Scientist: A tryptophan sits at the heart of this site, among other aromatic side chains on the helices of a tetratricopeptide repeat protein from Chloroflexota. The binder is an 88-residue minibinder.

The target sequence is MILRFLSAFYSGMKSLSSGFYFNWGMNYARWGQPAKALYYLNRAARLNTKGSRIYLQRGLLLLAMGQPESAVIDFNTAIDANPLYMEAYVNRSIVHTLAGRHEDAQNDIDQAVALGTDRVSLENRIAELRDQTE

The starting design is KPPRIPTAAAVERMHDAFLALFAEAVANDWSDEEIERRARRAFTRILEDDAIEEDNDDDSKRLRRAIVEFMTRQARSGVRALRRKLAQ

The two are predicted to dock like this:
């Protein structure tokens, strides 16, 4: 009983600490300070290794910072933590498209559509991105 | 001139206050109103201590107020979440 209480309390405090740092990371990103944003998102991820939303947002930050392959690693982690995370597939498909990995992009498009994304809308976005990069 | 954002030291102090608040709220079975009152007082003190003389303009004060209100809501929500987890 005491050990179960302490375990639950510790777990709850880690979850709250992770949320605290996640929110500050998002604030620093909004304030245009991506290095500080990344610092706090890294702390949030260490405290909640299955926080799929943390990895999605860190991936988006890394992409905005010009680090698309690091972003893909985080999108992979977000999907591993939540295989139904539609937004992670959408964003990974965009990075794959920009990298010329069209088979991988199509696989992620198909998965995002299976999860509820409008196929025509997403494929039009992808085609437009390919035109701007070519 | 944009308001200065809190220093890393202030953010870490707010994190420590955040955790201490949760432990005390559980130990003392505080109401939501008591949690908010204590949270608002602690975060206001931390941000006022972090402020420098150049932070006395209206926009800087408005930013600190907004941060205090945001952190206070997180603290109330966090205590509720912790209580639910401990009740399991």
């Amino acid at each position: 009983m005491i050990l179960r209480f302490l375990s639950a309390f510790y777990s709850g405090m880690k979850s709250l600490s992770s949320g605290f740092y996640f929110n500050w990371g998002m604030n620093y990103a909004r304030w245009g300070q991506p290095a500080k944003a990344l610092y706090y998102l890294n702390r949030a991820a260490r405290l909640n290794t299955k926080g799929s939303r943390i990895y999605l947002q860190r991936g988006l930050l890394l992409l905005a910072m010009g680090q698309p392959e690091s972003a893909v690693i985080d999108f992979n982690t977000a999907i591993d933590a939540n295989p139904l995370y539609m937004e992670a597939y959408v964003n990974r498909s965009i990075v794959h498209t920009l990298a010329g990995r069209h088979e991988d992009a199509q696989n992620d498009i198909d998965q995002a559509v299976a999860l509820g994304t409008d196929r025509v809308s997403l494929e039009n976005r992808i085609a437009e991105l390919r035109d701007q990069t070519e | 001139k944009p308001p200065r954002i809190p220093t890393a030291a202030a953010v870490e102090r707010m994190h420590d206050a955040f955790l201490a608040l949760f432990a005390e709220a559980v130990a003392n079975d505080w109401s939501d109103e008591e949690i908010e009152r204590r949270a608002r007082r602690a975060f206001t003190r931390i941000l006022e201590d972090d402020a420098i003389e150049e932070d006395n303009d209206d926009d800087s004060k408005r930013l600190r107020r907004a941060i205090v209100e945001f952190m206070t809501r997180q603290a109330r929500s966090g205590v509720r979440a912790l209580r639910r987890k401990l009740a399991q």

How do they meet?

Colleague: Every structure and outcome here is computed, and none comes from measuring binding. That tryptophan is the target's Trp24, covered by binder Pro6 from the opening loop, Val11 and Met14 from helix 1, and Ile67 and Met71 from helix 3. Both helices continue along a largely nonpolar stretch of the target. Each round makes substitutions in the template, the best binder so far, and is judged against it.

Scientist: What happens with F18K+L82K?

Colleague: The pair comes out behind in the prediction. In the template, Phe18 on helix 1 rests against target Leu16 and Phe20, and Leu82 on helix 3 against target Phe9 and Gly12. The variant has no reliable placement. Burying charges there is probably costly, though neither lysine can be blamed separately.

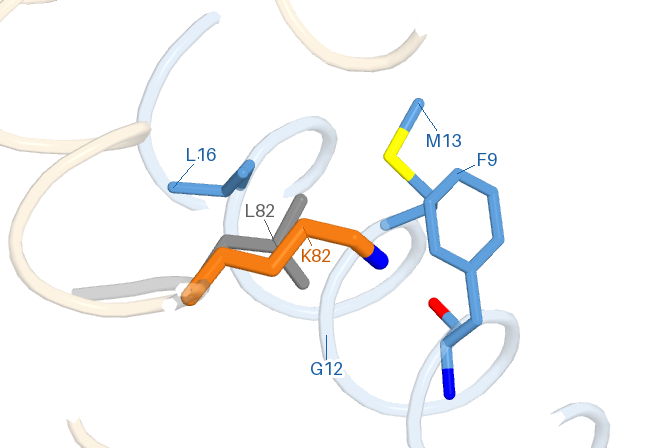
L82K overlaid on the earlier pose, with the old side chain gray, the new one orange, and target Phe9, Gly12, Met13 and Leu16 blue. Dashes in these pictures mark polar contacts in a single prediction; the text follows the consensus of the predictions, so the two can differ.

Scientist: And F22L, on helix 1?

Colleague: It comes out far ahead and becomes the template. Binder Phe22 touches target Met13 and Leu16, while leucine keeps only Leu16. A smaller nonpolar side chain may let the helix settle more comfortably, but the contacts alone don't explain so large a gain.

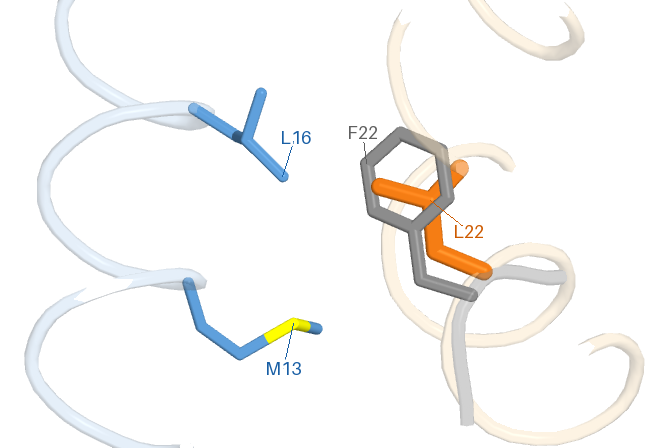
F22L beside target Met13 and Leu16.

Scientist: What about I5K, in the opening loop?

Colleague: The prediction puts it far behind. Binder Ile5 lies against target Tyr28, Trp31 and Gln33, and with lysine the binder's position becomes uncertain. Those aromatic rings seem to prefer a nonpolar partner to a charged one.

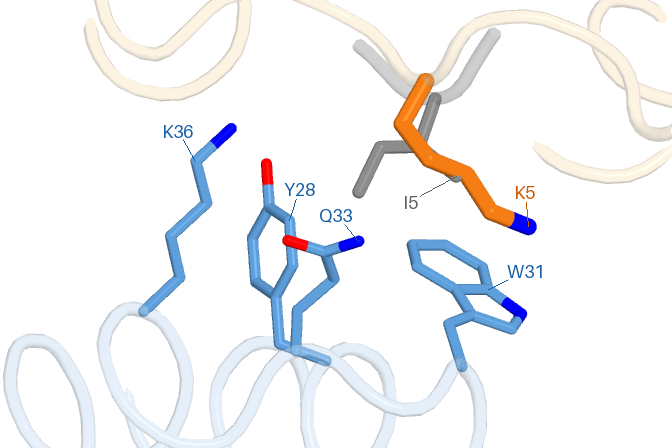
I5K overlaid on the earlier pose, with target Tyr28, Trp31, Gln33 and Lys36.

Scientist: How does V11F fare?

Colleague: It falls far behind. Val11, on binder helix 1, nestles among target Phe20, Trp24, Tyr28 and Tyr40. No dependable arrangement emerges with phenylalanine, which suggests that this aromatic pocket has no room for another ring.

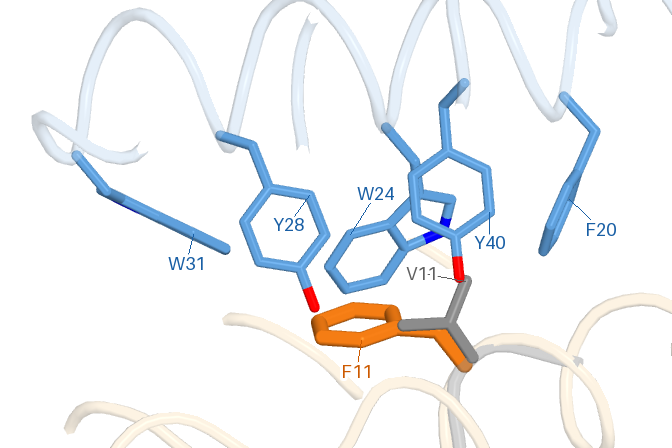
V11F overlaid on the earlier pose, among target Phe20, Trp24, Tyr28, Trp31 and Tyr40.

Scientist: What does I5K+F70Q do?

Colleague: That combination comes out behind. Binder Lys5 retains only target Trp31, while Gln70 on helix 3 trades phenylalanine's contact with target Asn23 for hydrogen bonds to Asn27 and Arg30. The binder shifts: its Val11 and Met14 reach Trp31, and its Glu12 forms a salt bridge with target Lys36. Meanwhile Val11 leaves target Phe20, and binder Pro6 loses Trp24 and its backbone hydrogen bond to Tyr28. The new contacts apparently don't repay those lost.

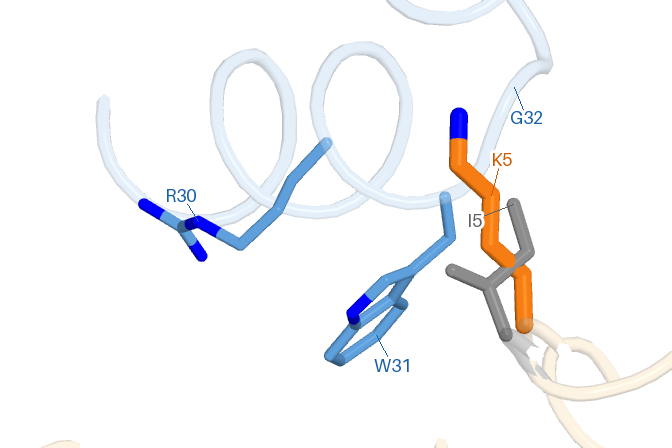
I5K with the old binder overlaid on the new pose, near target Arg30, Trp31 and Gly32.

Scientist: And M71N+K85L, both on helix 3?

Colleague: Together they come out far ahead, and both join F22L in the template. Binder Met71 lies against target Phe20 and Trp24, whereas Asn71 hydrogen-bonds to Trp24, plausibly through the ring's NH. Binder Lys85 only grazes target Ala8, Ser11 and Gly12, whereas Leu85 settles onto Ala8. Elsewhere, binder Leu19, Leu22 and Leu63 gain target Ser17, Met13 and Trp31 respectively, and Val11 loses Phe20. This round cannot divide the credit between the substitutions.

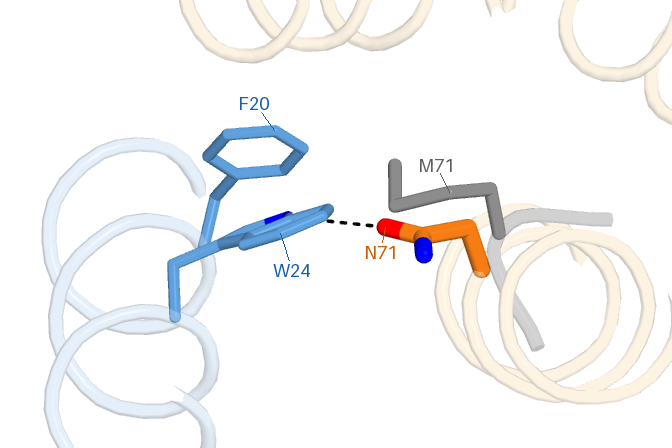
M71N beside target Phe20 and Trp24.

Scientist: What comes of I5P?

Colleague: It comes out level, so the template keeps Ile5. Proline still covers target Tyr28 and Trp31 but gives up Gln33, suggesting that the rings are the partners that matter.

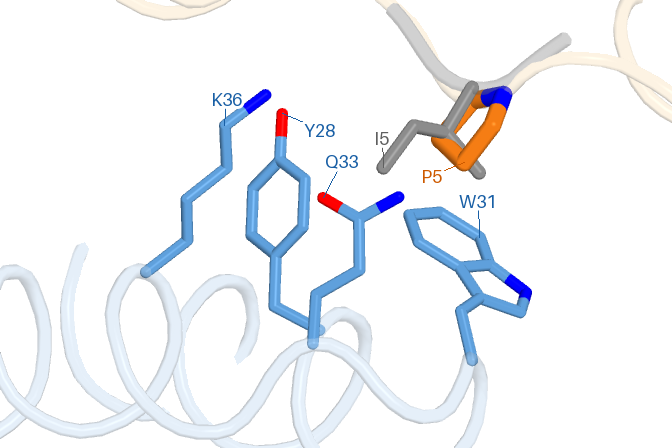
I5P with target Tyr28, Trp31, Gln33 and Lys36.

Scientist: And I5H?

Colleague: Histidine lands far behind in the prediction. Where isoleucine sits against target Tyr28, Trp31 and Gln33, this variant yields no trustworthy placement. Taken with lysine and proline, it points to a dislike of polar side chains here, even aromatic ones.

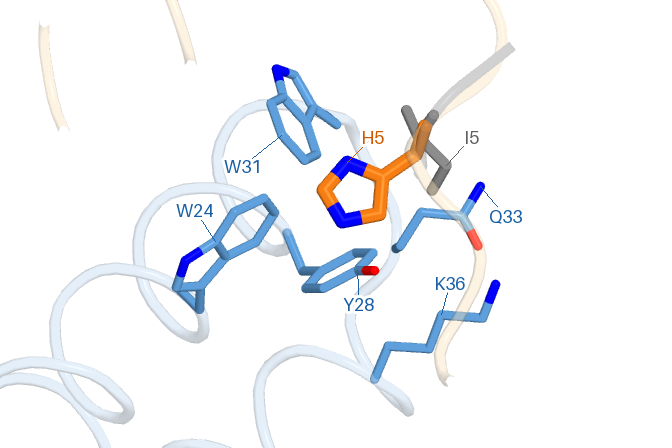
I5H overlaid on the earlier pose, with target Trp24, Tyr28, Trp31, Gln33 and Lys36.

Scientist: How about A23S, on helix 1?

Colleague: The prediction is essentially unchanged, and alanine stays. Either side chain only brushes target Phe9 and Met13, so the hydroxyl probably has little to act on. Binder Leu19 loses target Ser17 without evident cost.

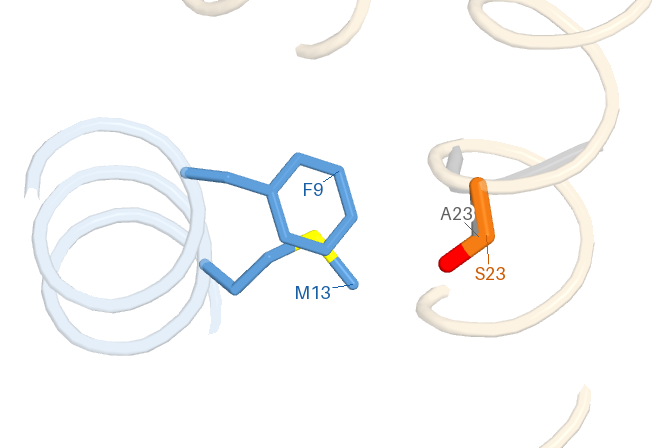
A23S near target Phe9 and Met13.

Scientist: What happens with A8D+L85K?

Colleague: It ties with the template and isn't carried forward. The binder's Ala8, on helix 1, hardly reaches target Tyr28 and Tyr40, while aspartate makes a salt bridge to Lys36 and a hydrogen bond to Tyr40. Binder Lys85 touches the target's Ala8, as leucine does, plus Ser11 and Gly12. Exposed polar contacts may gain little over contact with water, or the substitutions may offset each other.

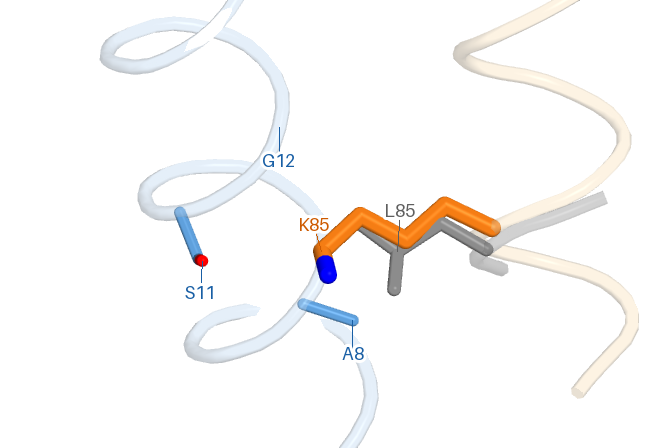
L85K beside target Ala8, Ser11 and Gly12.

Scientist: Where does I5M land?

Colleague: About level, so isoleucine stays. Like proline, methionine holds target Tyr28 and Trp31 without Gln33, although binder Val11 slips off Tyr28. Quite different nonpolar shapes appear acceptable in this part of the loop.

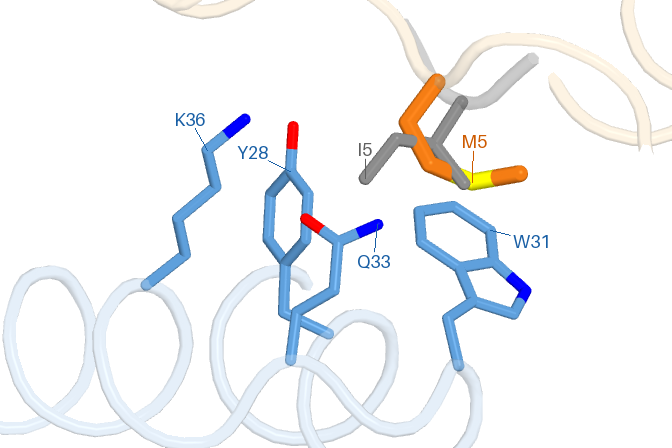
I5M with target Tyr28, Trp31, Gln33 and Lys36.

Scientist: And L85G?

Colleague: It comes out neither ahead nor behind, and the template keeps leucine. Glycine leaves only a glancing contact with target Ala8, so leucine's packing there seems dispensable. That hints that Asn71 matters more in M71N+K85L, though removing the lysine could also have helped.

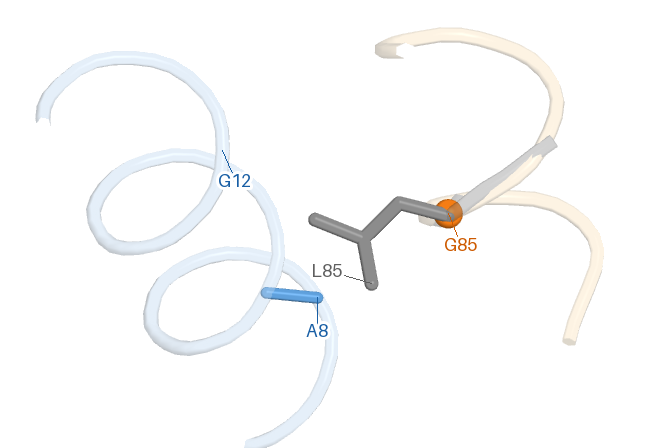
L85G near target Ala8 and Gly12.

Scientist: What does A81Q do on helix 3?

Colleague: It draws level and isn't adopted. Binder Ala81 scarcely reaches target Leu16, while the longer glutamine lies against it. Binder Phe18 and Leu22 already cover that leucine, so further contact may add little.

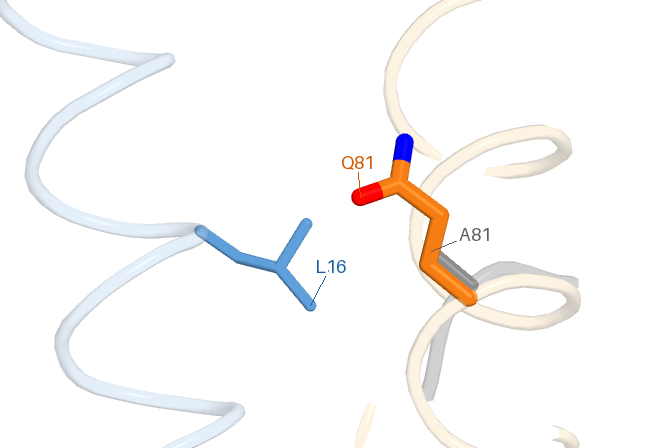
A81Q beside target Leu16.

Scientist: How about L85E?

Colleague: Glutamate comes out behind. It only skims target Ala8, Ser11 and Gly12, in place of leucine's packing on Ala8, and binder Leu19 and Leu63 lose target Ser17 and Trp31. Since glycine is tolerated, the missing leucine is an unlikely cause. A negative charge with no partner is more plausible.

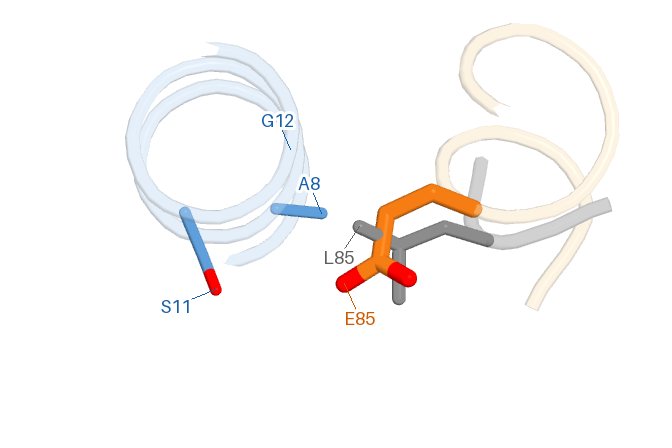
L85E near target Ala8, Ser11 and Gly12.

Scientist: And F70L?

Colleague: The two designs come out about even, so Phe70 remains. Its ring leans on target Asn23, whereas leucine finds no lasting partner, and binder Glu12 stops packing against target Tyr21. Neither contact appears essential.

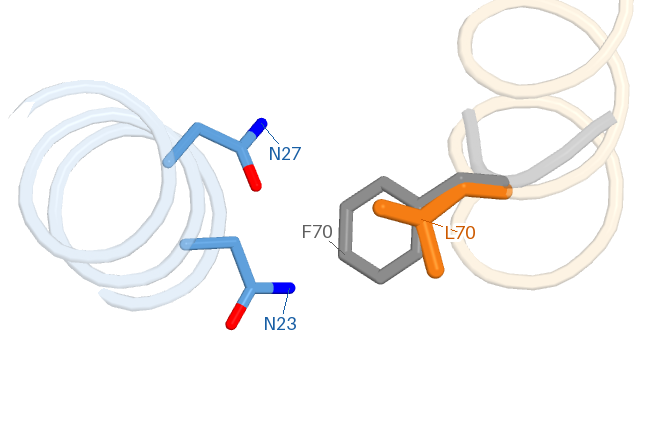
F70L near target Asn23 and Asn27.

Scientist: What about I67Y, on helix 3?

Colleague: That comes out far behind. Tyrosine touches target Trp24 and Trp31 just as isoleucine does, but binder Leu63 loses Trp31. The contacts change little for such a drop. Perhaps the larger side chain props the helix away from the tryptophans.

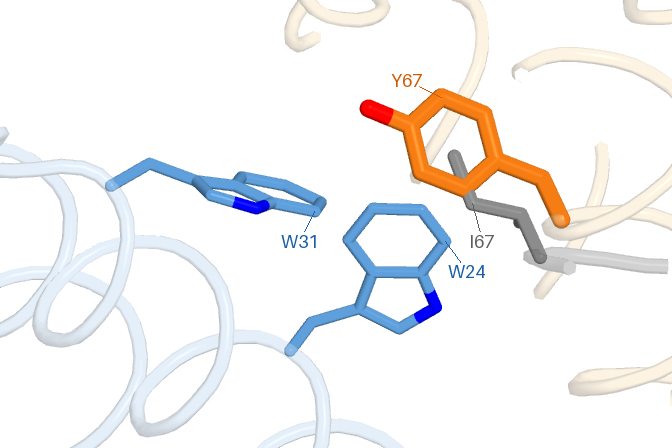
I67Y beside target Trp24 and Trp31.

Scientist: How does A23Y fare?

Colleague: It runs level with the template, which keeps alanine. Tyrosine turns a faint touch on target Phe9 and Met13 into packing against Phe9, while binder Leu63 loses target Trp31. With serine also neutral, this looks like a permissive edge position.

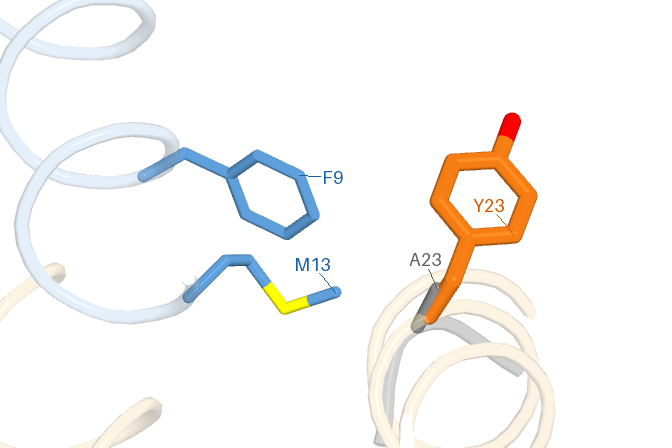
A23Y near target Phe9 and Met13.

Scientist: And V11L+M14L, both on helix 1?

Colleague: The prediction places the pair behind. Binder Leu11 keeps valine's contacts with target Trp24, Tyr28 and Tyr40 and adds Phe20 and Tyr21. Binder Leu14 keeps methionine's Phe20 and adds Trp24. However, binder Pro6 loses Trp24, Trp31 and its backbone hydrogen bond to Tyr28. Extra bulk at position 11 may displace the loop, which would fit V11F, but M14L could contribute too.

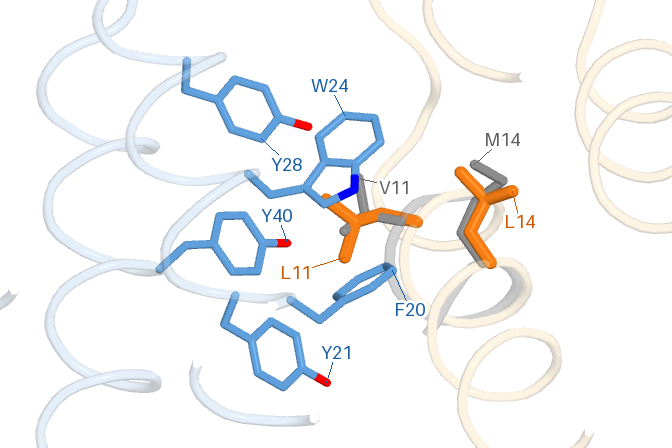
V11L+M14L among target Phe20, Tyr21, Trp24, Tyr28 and Tyr40.

Scientist: What happens with I67F?

Colleague: It ends up far behind. Binder Ile67 fits against target Trp24 and Trp31, while the phenylalanine variant cannot be placed with confidence. Since tyrosine also falls far behind, the likely trouble is the ring's bulk and shape, with or without a hydroxyl.

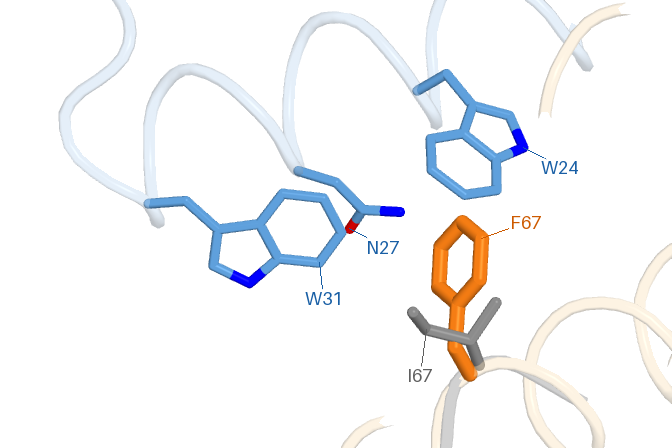
I67F overlaid on the earlier pose, with target Trp24, Asn27 and Trp31.

Scientist: Which design is best overall?

Colleague: The one carrying F22L+M71N+K85L. It comes out far ahead of the start in the prediction, with a confidently modelled interface.

Its sequence is KPPRIPTAAAVERMHDAFLALLAEAVANDWSDEEIERRARRAFTRILEDDAIEEDNDDDSKRLRRAIVEFNTRQARSGVRALRRLLAQ

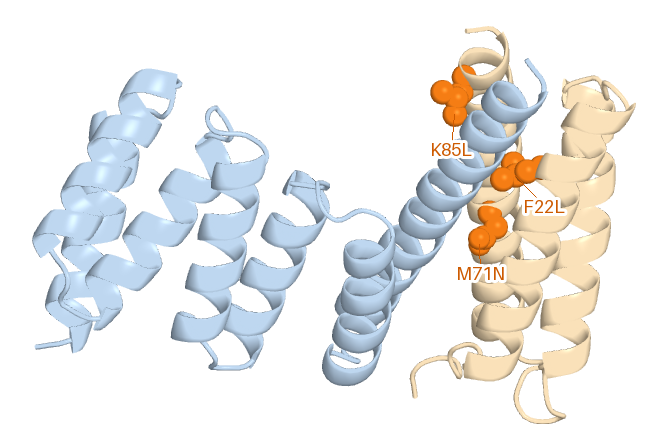
The whole final complex, with the target pale blue, the binder pale orange and the side chains that differ from the start as orange spheres.

Scientist: So what does this target want from a binder?

Colleague: The predictions favor modest nonpolar side chains around its aromatic cluster. Binder position 5 takes isoleucine, proline or methionine against target Tyr28 and Trp31, next to Pro6 and its backbone hydrogen bond. Valine suits position 11 and isoleucine suits 67. Asparagine at 71, tested only alongside another substitution, offers target Trp24 a hydrogen bond.

Along the rest of the site, the favored design lays binder Phe18, Leu19 and Leu22 over the patch around target Met13 and Leu16, with leucine much preferred to phenylalanine at 22. Binder Leu82 and Leu86 cover the area around target Phe9. Polar links, never varied here, run from binder Glu12 to target Tyr21 and Arg43, from His15 to target Ser17 and Tyr21, and from Gln74 to the backbone of target Gly19.

Binder positions 23, 70, 81 and 85 allow some latitude, and extra contacts alone bring no assured predicted gain. The predictions disfavor lysine or histidine at 5, aromatic rings at 11 or 67, the paired leucines at 11 and 14, the paired lysines at 18 and 82, and glutamate at 85.